The target was CutA, a divalent-cation tolerance protein from Parashewanella. The binder, an antibody Fv, was modelled against a site made of two helical stretches and nearby loops, where exposed leucines lay among polar side chains.

Target sequence: MISTDKQLHLLITSVADLDQAKTLAKLLVNSKLAACVQCYPQVSSIYLWKGEICEDQEVILHIKCLKKHMPKLEKLIENHHPYDTPELIALPIDQSSEPYLDWIKTSTQP

Starting heavy and light chains: VH: EVQLQQSGADLVKPGASVKLSCTASGFTIANKFMHWVKQRPEQGLEWIGRIYPSRDATKYDPKFQGKATITTDTSSNTAYLQLSSLTSEDTAVYYCASLLSWEHLVIGYWGQGTSVTVSS VL: DIQMTQSPASLSASVGETVTITCRASGNILSYLAWYQQKQGKSPQLLVYSASTLADGVPSRFSGSGSGTQYSLKINSLQPEDFGSYYCQHVFALPYTFGGGTKLEIK

Here is the predicted structure of the unmutated complex.
Amino acid sequence: MISTDKQLHLLITSVADLDQAKTLAKLLVNSKLAACVQCYPQVSSIYLWKGEICEDQEVILHIKCLKKHMPKLEKLIENHHPYDTPELIALPIDQSSEPYLDWIKTSTQP
Amino acid sequence: EVQLQQSGADLVKPGASVKLSCTASGFTIANKFMHWVKQRPEQGLEWIGRIYPSRDATKYDPKFQGKATITTDTSSNTAYLQLSSLTSEDTAVYYCASLLSWEHLVIGYWGQGTSVTVSS
Amino acid sequence: DIQMTQSPASLSASVGETVTITCRASGNILSYLAWYQQKQGKSPQLLVYSASTLADGVPSRFSGSGSGTQYSLKINSLQPEDFGSYYCQHVFALPYTFGGGTKLEIK
Repeated sequence: MISTDKQLHLLITSVADLDQAKTLAKLLVNSKLAACVQCYPQVSSIYLWKGEICEDQEVILHIKCLKKHMPKLEKLIENHHPYDTPELIALPIDQSSEPYLDWIKTSTQP
Repeated sequence: EVQLQQSGADLVKPGASVKLSCTASGFTIANKFMHWVKQRPEQGLEWIGRIYPSRDATKYDPKFQGKATITTDTSSNTAYLQLSSLTSEDTAVYYCASLLSWEHLVIGYWGQGTSVTVSS
Repeated sequence: DIQMTQSPASLSASVGETVTITCRASGNILSYLAWYQQKQGKSPQLLVYSASTLADGVPSRFSGSGSGTQYSLKINSLQPEDFGSYYCQHVFALPYTFGGGTKLEIK
């Protein structure tokens, strides 16, 4: 395990179903801004809305990318996301295996 | 069978507003992008905007901000386009359209169009 | 915003000829491009999506090609029913702009 020096990031967003998730995932990978997108189906999102507990079924996207590409990824997601105010959060990945970091770098040359 | 049935032609005066409708059959609009497209006489196609009905989420071409308002009623499977402060530049045929599938992100189904004429 | 420059604006051709219509995008659209045919007084109809995939029911004399910023629609052996207007549209970024159109007329 090596330090990524905060180069490697995980972006997280969610959409209503797997078809929407795959469409967004393919766009992000085809743009070469993301190296990999993992889609996690059948997530229950539970939250308060107008004083009531709401439950929605969603699909979570885990987007592996480099920090330097995040501004363009954010714009691309905003433009194509079905929601007005989608969940979009980022986590720095502190460590990874060296071959994996190298693969991310070679896969994300837009 | 997929169909988008639009409301009939309108003749309206400058400064008024008009609300066009587009009712889908053969599919449910709730989880589809619904689009509106403008075509002035003898001119090309202009994308106005889209809506994702289940979240009431709209996106517009900046040229139509303030002119166009896209809404839906998912219980009647109907999309609407409201045009405000009408001028002669709004004289056009307006098409509703829907996403063919999420895989393609492309407009595949089109309504028959609604002619709006703005005359003094 | 990504602009689509479509050429030619009009084209005269005879039945049996082969014609090519082009669209240039002001930025890379990654083949997120569609072609539509619109006959006089009718709604547009999808011909090609993803730059090169024919929509169901479209004759094989139509073909789309291109990548990046340059795209083409080719119509081999024109038939009488092919005359009308043609439009490209990208669906890569908002707004989803159309090309200016090409009117294809019989010579």

Numbering runs sequentially along each chain, not by an antibody scheme. Each variant was made from the best design so far, called the template. All structures and outcomes here are computed predictions, untested by experiment.

## Variant 1: both chains

In silico, heavy-chain Thr58Arg and Leu105Phe with light-chain Leu30Ile and Val91Ile raised affinity. In heavy-chain CDR3, Phe105 kept leucine's contact with target Thr23 and also reached His80, a plausible partner for an aromatic ring. Light-chain Ile91 gained a backbone hydrogen bond to His80, and light-chain Tyr96 gained a bond to the Asn79 backbone. Contacts at the other two positions were unchanged. No replacement could be credited alone, and all four entered the template.

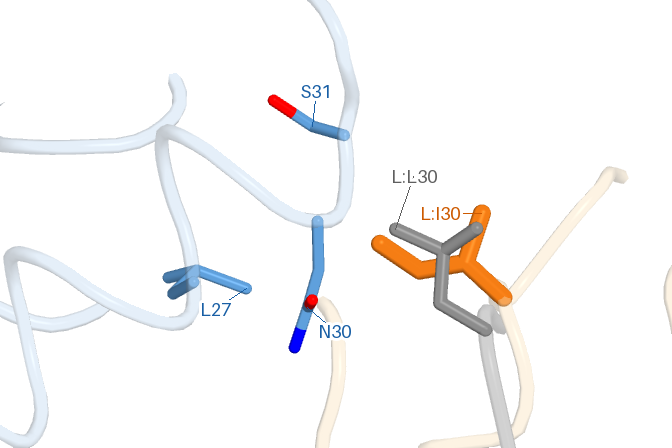
Light-chain Leu30Ile near target Leu27, Asn30 and Ser31, with the old side chain gray, the new one orange and the target blue. Only one of the repeated predictions is pictured each time, with dashes for its possible hydrogen bonds; the description keeps to bonds found in a majority of the models.

## Variant 2: light-chain CDR1

Light-chain Tyr32Leu sharply lowered predicted affinity. The tyrosine had rested against target Leu27 and hydrogen-bonded to Asn30, a bond that leucine's side chain cannot make. That may have mattered in this template, but the variant had no reliable pose to inspect.

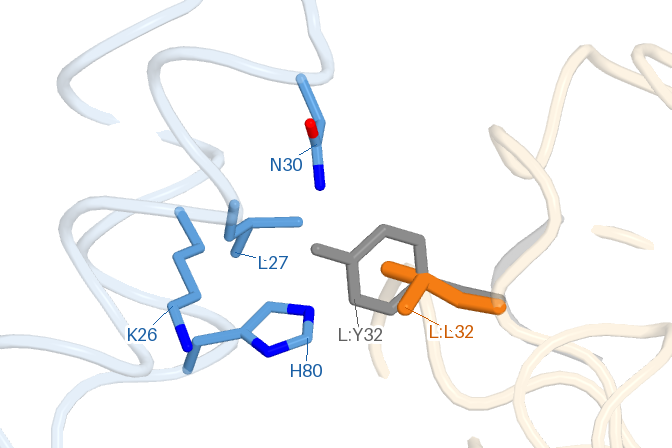
Light-chain Tyr32Leu, overlaid on the template's pose, near target Lys26, Leu27 and Asn30.

## Variant 3: a serine

Compared with the template, light-chain Ser31Gly showed essentially no change in predicted affinity. Neither residue made lasting contact with the target, which probably explained the indifference. Serine stayed.

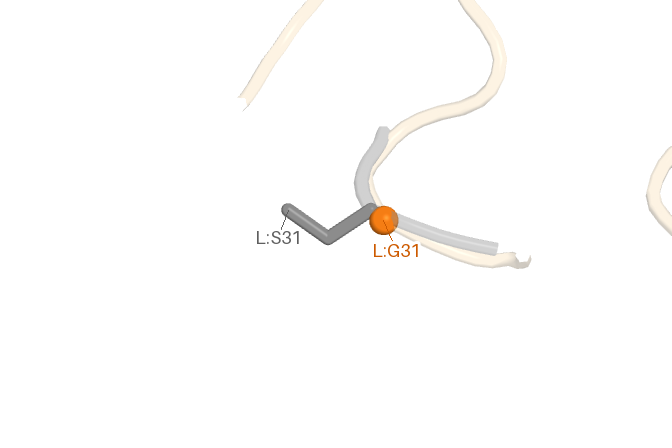
Light-chain Ser31Gly, with no target residue close enough to draw.

## Variant 4: three loops

Heavy-chain Tyr52Arg and Arg55Thr with light-chain Ile30Leu and Tyr96Trp left modelled binding about where it was. In heavy-chain CDR2, position 52 lost its hydrogen bond to target Gln20, while position 55 traded salt bridges with Asp56 and Glu58 for a bond to the Pro82 backbone. Light-chain Leu30 shifted to target Leu33 and Pro110, light-chain Trp96 bonded to Asn79, and heavy-chain Lys59 gained a bond to the Asp84 backbone. Gains and losses may have cancelled, and the template was kept.

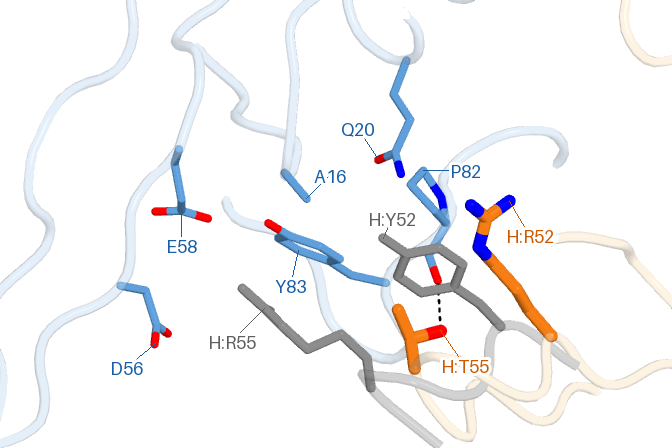
Heavy-chain Arg55Thr and Tyr52Arg near target Gln20, Asp56, Glu58, Pro82 and Tyr83.

## Variant 5: two heavy-chain rings

With heavy-chain Phe33Met and Trp102Ser, predicted binding went down. Both original rings had touched target Pro82, and the tryptophan also covered Asp19 and Gln20. Tiny serine could hardly replace that surface, though the two replacements were not separated and the new pose was uncertain.

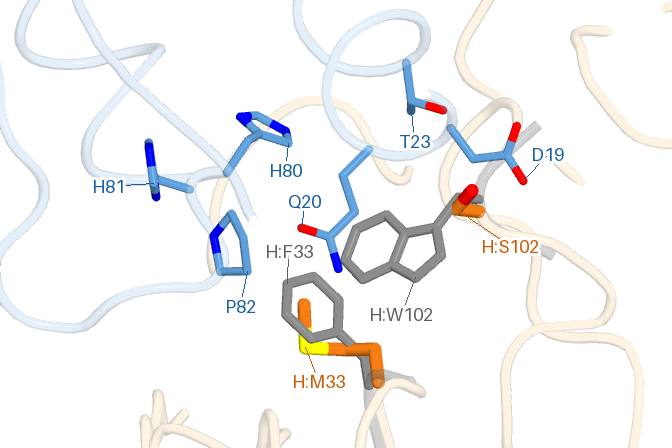
Heavy-chain Trp102Ser and Phe33Met near target Asp19, Gln20, Thr23 and Pro82.

## Variant 6: a light-chain pair

In silico, light-chain Tyr32Arg and Ile91Leu greatly weakened binding, and no dependable pose emerged. Arginine put a charge where a ring had met the target's hydrophobic Leu27. Leucine's different branching might also have disturbed the CDR3 backbone that bonded to target His80.

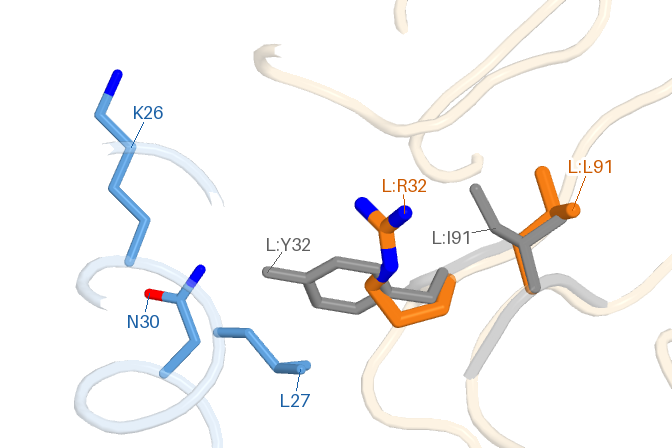
Light-chain Tyr32Arg and Ile91Leu, overlaid on the template's pose, near target Lys26, Leu27 and Asn30.

## Variant 7: arginine and isoleucine

Heavy-chain Arg50Gln with light-chain Ile91Leu cut predicted affinity steeply. Arg50 had hydrogen-bonded to the backbone of target Asn79 and His81, a job suited to its long, donor-rich side chain. Glutamine is shorter and neutral, but without a trustworthy pose, and with Ile91Leu present again, the cause remained open.

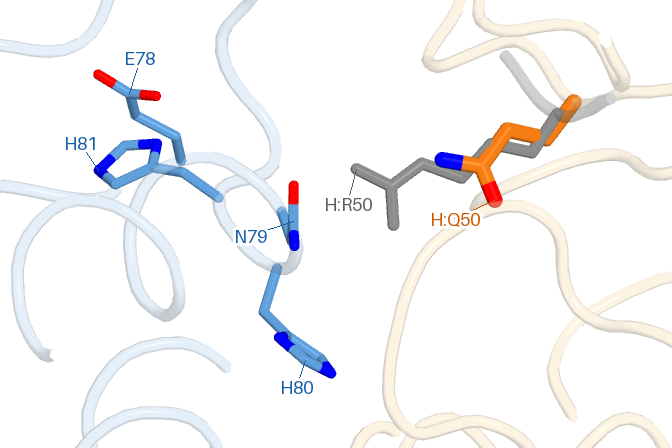
Heavy-chain Arg50Gln near target Glu78, Asn79, His80 and His81.

## Variant 8: smaller side chains

Relative to the template, heavy-chain Trp102Phe and Phe105Leu with light-chain Tyr32Phe and Ile91Val showed a large predicted loss of affinity. Two of these restored starting residues, while the others shrank the ring over target Asp19 and Gln20 and removed the hydroxyl near Asn30. The combined trimming may have loosened the fit, although the model could not place the binder with confidence.

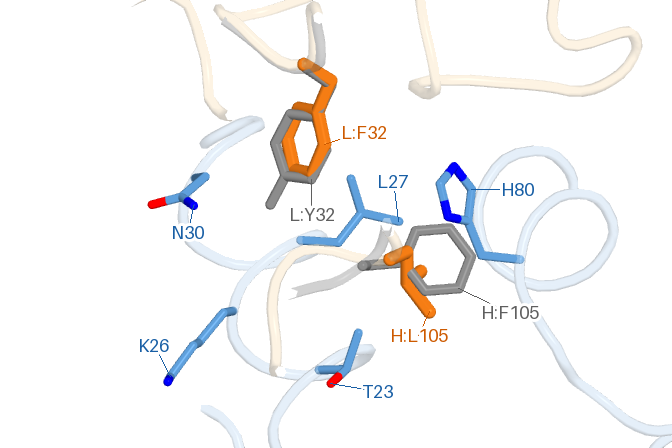
Light-chain Tyr32Phe and heavy-chain Phe105Leu, overlaid on the template's pose, near target Thr23, Leu27, Asn30 and His80.

## Variant 9: both CDR3 loops

Heavy-chain Phe105Tyr and light-chain Tyr96Gln shifted modelled binding favorably. Tyr105 still lay against target Thr23 and His80, now carrying a hydroxyl, whereas Gln96 lost the bond to the Asn79 backbone and found no stable partner. These contacts did not explain the gain. Both replacements joined the template.

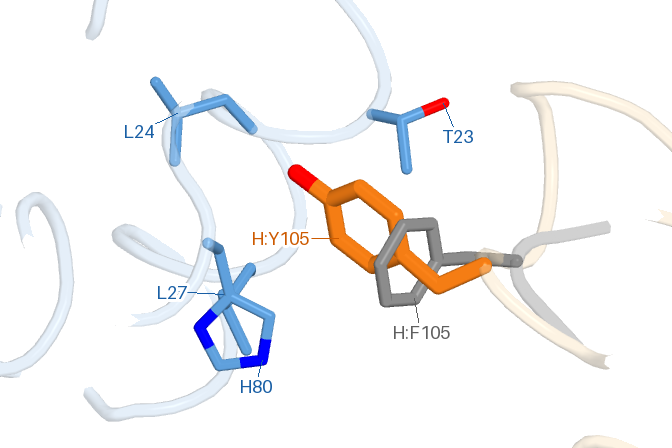
Heavy-chain Phe105Tyr near target Thr23, Leu24, Leu27 and His80.

## Variant 10: hydroxyl and charge

For heavy-chain Phe33Tyr with Tyr105Arg, predicted binding fell sharply. Yet Tyr33 added a hydrogen bond to the target's His80 backbone, and Arg105 bonded to His80 and extended to Leu27. The cost of burying a charge beside leucine might have outweighed these additions, but the contacts alone did not account for the loss.

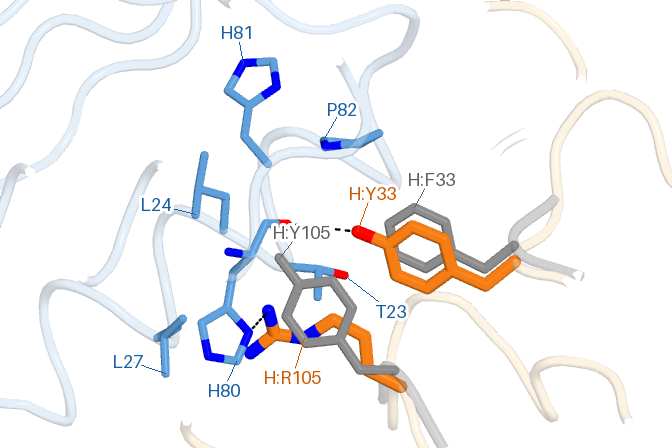
Heavy-chain Tyr105Arg and Phe33Tyr near target Thr23, Leu27, His80 and Pro82.

## Variant 11: heavy-chain CDR2

In silico, heavy-chain Ala57Tyr and Lys59Pro reduced affinity heavily. Tyr57 retained alanine's contacts with target Tyr83 and Asp84 and added Pro82, while Pro59 lost lysine's faint touch on Glu78. The bulky ring may have crowded the site, or proline may have strained the binder's backbone.

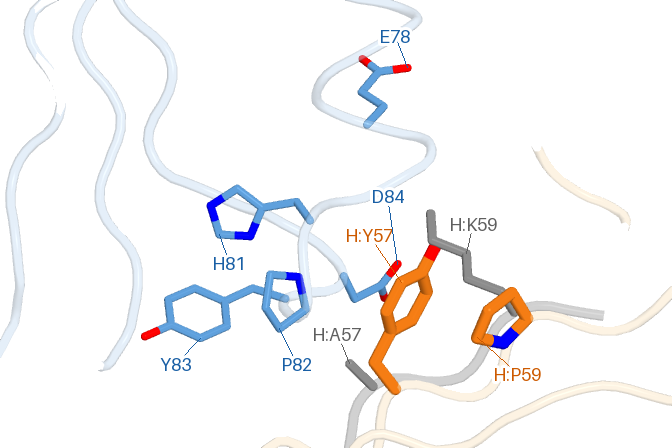
Heavy-chain Ala57Tyr and Lys59Pro near target Glu78, Pro82, Tyr83 and Asp84.

## Variant 12: position 32 again

Light-chain Tyr32Leu, made in the current template, raised predicted affinity and was carried forward. Leucine gave up the bond to target Asn30 but nestled against both Leu27 and Leu76, a good hydrophobic match. Elsewhere, heavy-chain Phe33 moved from target Pro82 to His80, heavy-chain Lys59 bonded to the Asp84 backbone, and heavy-chain Arg55 lost its salt bridge to Asp56.

The same replacement had fared badly in variant 2. The templates differed only in heavy-chain Tyr105 and light-chain Gln96, so one or both apparently allowed an arrangement that suited leucine.

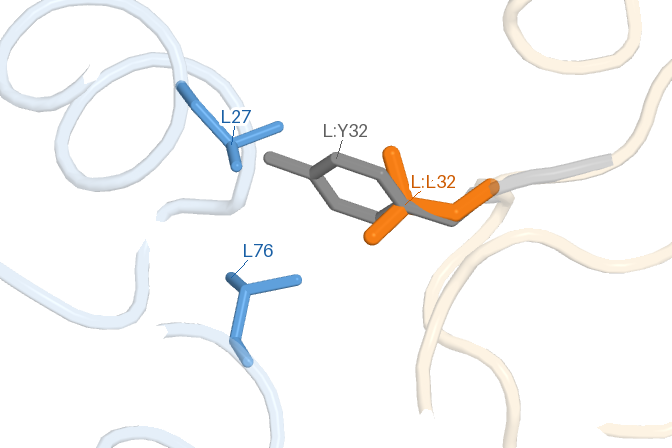
Light-chain Tyr32Leu near target Leu27 and Leu76, with the previous binder overlaid on the new pose.

## Variant 13: polar side chains

Against the new template, heavy-chain Tyr105Gln with light-chain Leu94Asp showed a steep drop in predicted affinity and no settled pose. By now Tyr105 touched target Thr23, Leu27 and His80 and hydrogen-bonded to the Leu24 backbone, a combination glutamine was unlikely to reproduce. Light-chain Leu94 had lain against target Glu78 and Asn79, where aspartate risked charge repulsion.

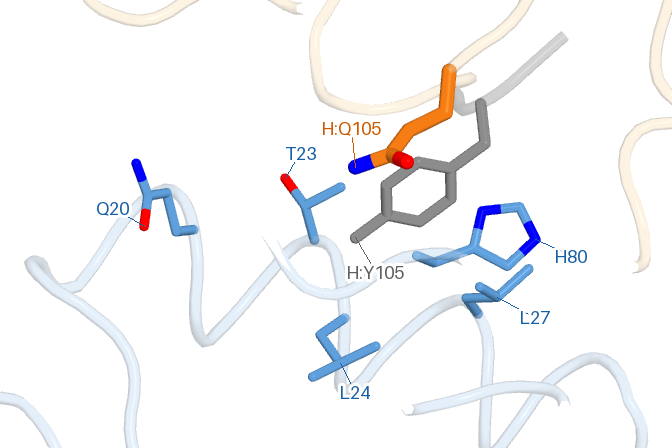
Heavy-chain Tyr105Gln near target Thr23, Leu24, Leu27 and His80.

## Variant 14: larger and smaller

Heavy-chain Tyr105Trp and light-chain Leu32Val shifted modelled binding strongly downward. Tryptophan kept target Leu27 and His80 but lost Thr23 and the Leu24 bond, and the shorter valine reached Leu76 but not Leu27. Light-chain Phe92 also lost its backbone bond to Asn79. Shape seemed to matter as well as hydrophobicity.

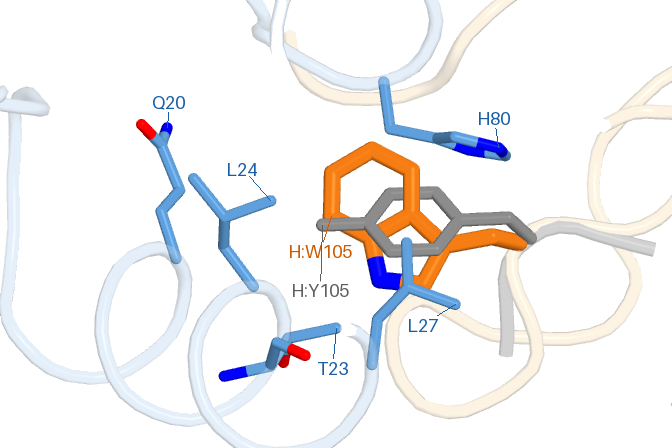
Heavy-chain Tyr105Trp near target Thr23, Leu24, Leu27 and His80.

## Variant 15: an aspartate

With heavy-chain Tyr52Asp alone, predicted binding declined greatly, despite new contacts elsewhere. Aspartate still touched target Pro82 but lost the hydrogen bond to Gln20. Variant 4 had lost that bond at little overall cost, amid other changes, so the short, negatively charged side chain may itself have been a poor fit beside proline.

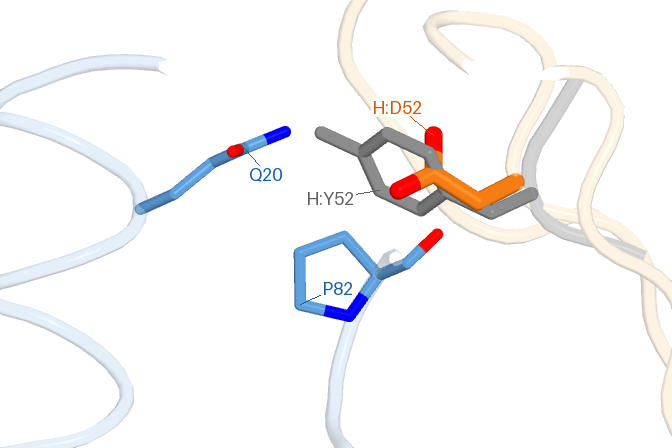
Heavy-chain Tyr52Asp near target Gln20 and Pro82.

## Variant 16: aliphatic side chains

In silico, heavy-chain Tyr52Leu and Tyr105Ile lowered affinity by a wide margin. Leu52 kept target Pro82, and Ile105 kept Leu27 and His80, but the Thr23 contact and the bonds to Gln20 and Leu24 disappeared. Hydrophobic contact alone apparently could not stand in for both tyrosines.

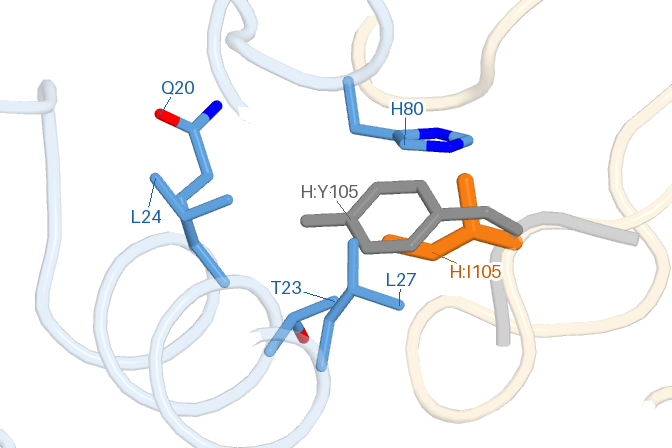
Heavy-chain Tyr105Ile near target Thr23, Leu24, Leu27 and His80.

## What the target wants

The best design was variant 12, predicted to bind far better than the start, with a moderately confident interface. It carried heavy-chain Thr58Arg and Leu105Tyr and light-chain Leu30Ile, Tyr32Leu, Val91Ile and Tyr96Gln.

Final sequences: VH: EVQLQQSGADLVKPGASVKLSCTASGFTIANKFMHWVKQRPEQGLEWIGRIYPSRDARKYDPKFQGKATITTDTSSNTAYLQLSSLTSEDTAVYYCASLLSWEHYVIGYWGQGTSVTVSS VL: DIQMTQSPASLSASVGETVTITCRASGNIISLLAWYQQKQGKSPQLLVYSASTLADGVPSRFSGSGSGTQYSLKINSLQPEDFGSYYCQHIFALPQTFGGGTKLEIK

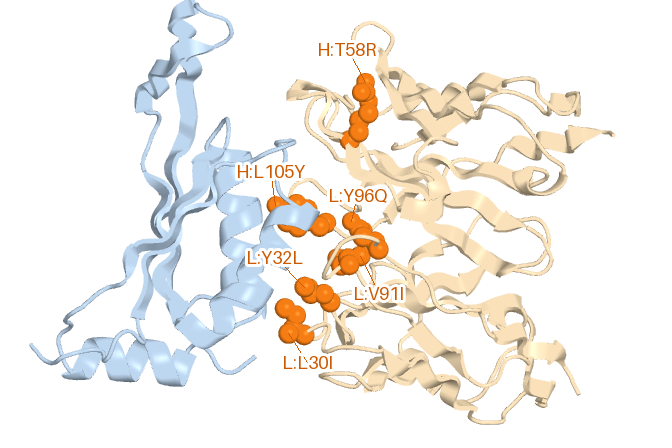
The final complex, with the target pale blue, the binder pale orange and side chains that differ from the start as orange spheres.

The predictions favored hydrophobic cover for target Leu27 and Leu76, with hydrogen bonds nearby. Heavy-chain position 105 did best with tyrosine, whose ring and hydroxyl together engaged Thr23, Leu24, Leu27 and His80. Light-chain Leu32 bridged the two exposed leucines, but helped only in the template containing heavy-chain Tyr105 and light-chain Gln96.

Target Asn79 was a hub, bonded by heavy-chain Arg50, light-chain Gln96 and the backbones of light-chain Ile91 and Phe92. Toward Asp19, Gln20 and Pro82, the predictions favored keeping the large aromatics heavy-chain Trp102 and Tyr52.

The clearest thing to avoid was aspartate at heavy-chain 52. Combined replacements also argued, less directly, against shrinking heavy-chain Trp102 or Arg50, putting arginine beside target Leu27, introducing light-chain Asp94 or Leu91, and pairing bulk at heavy-chain 57 with proline at 59.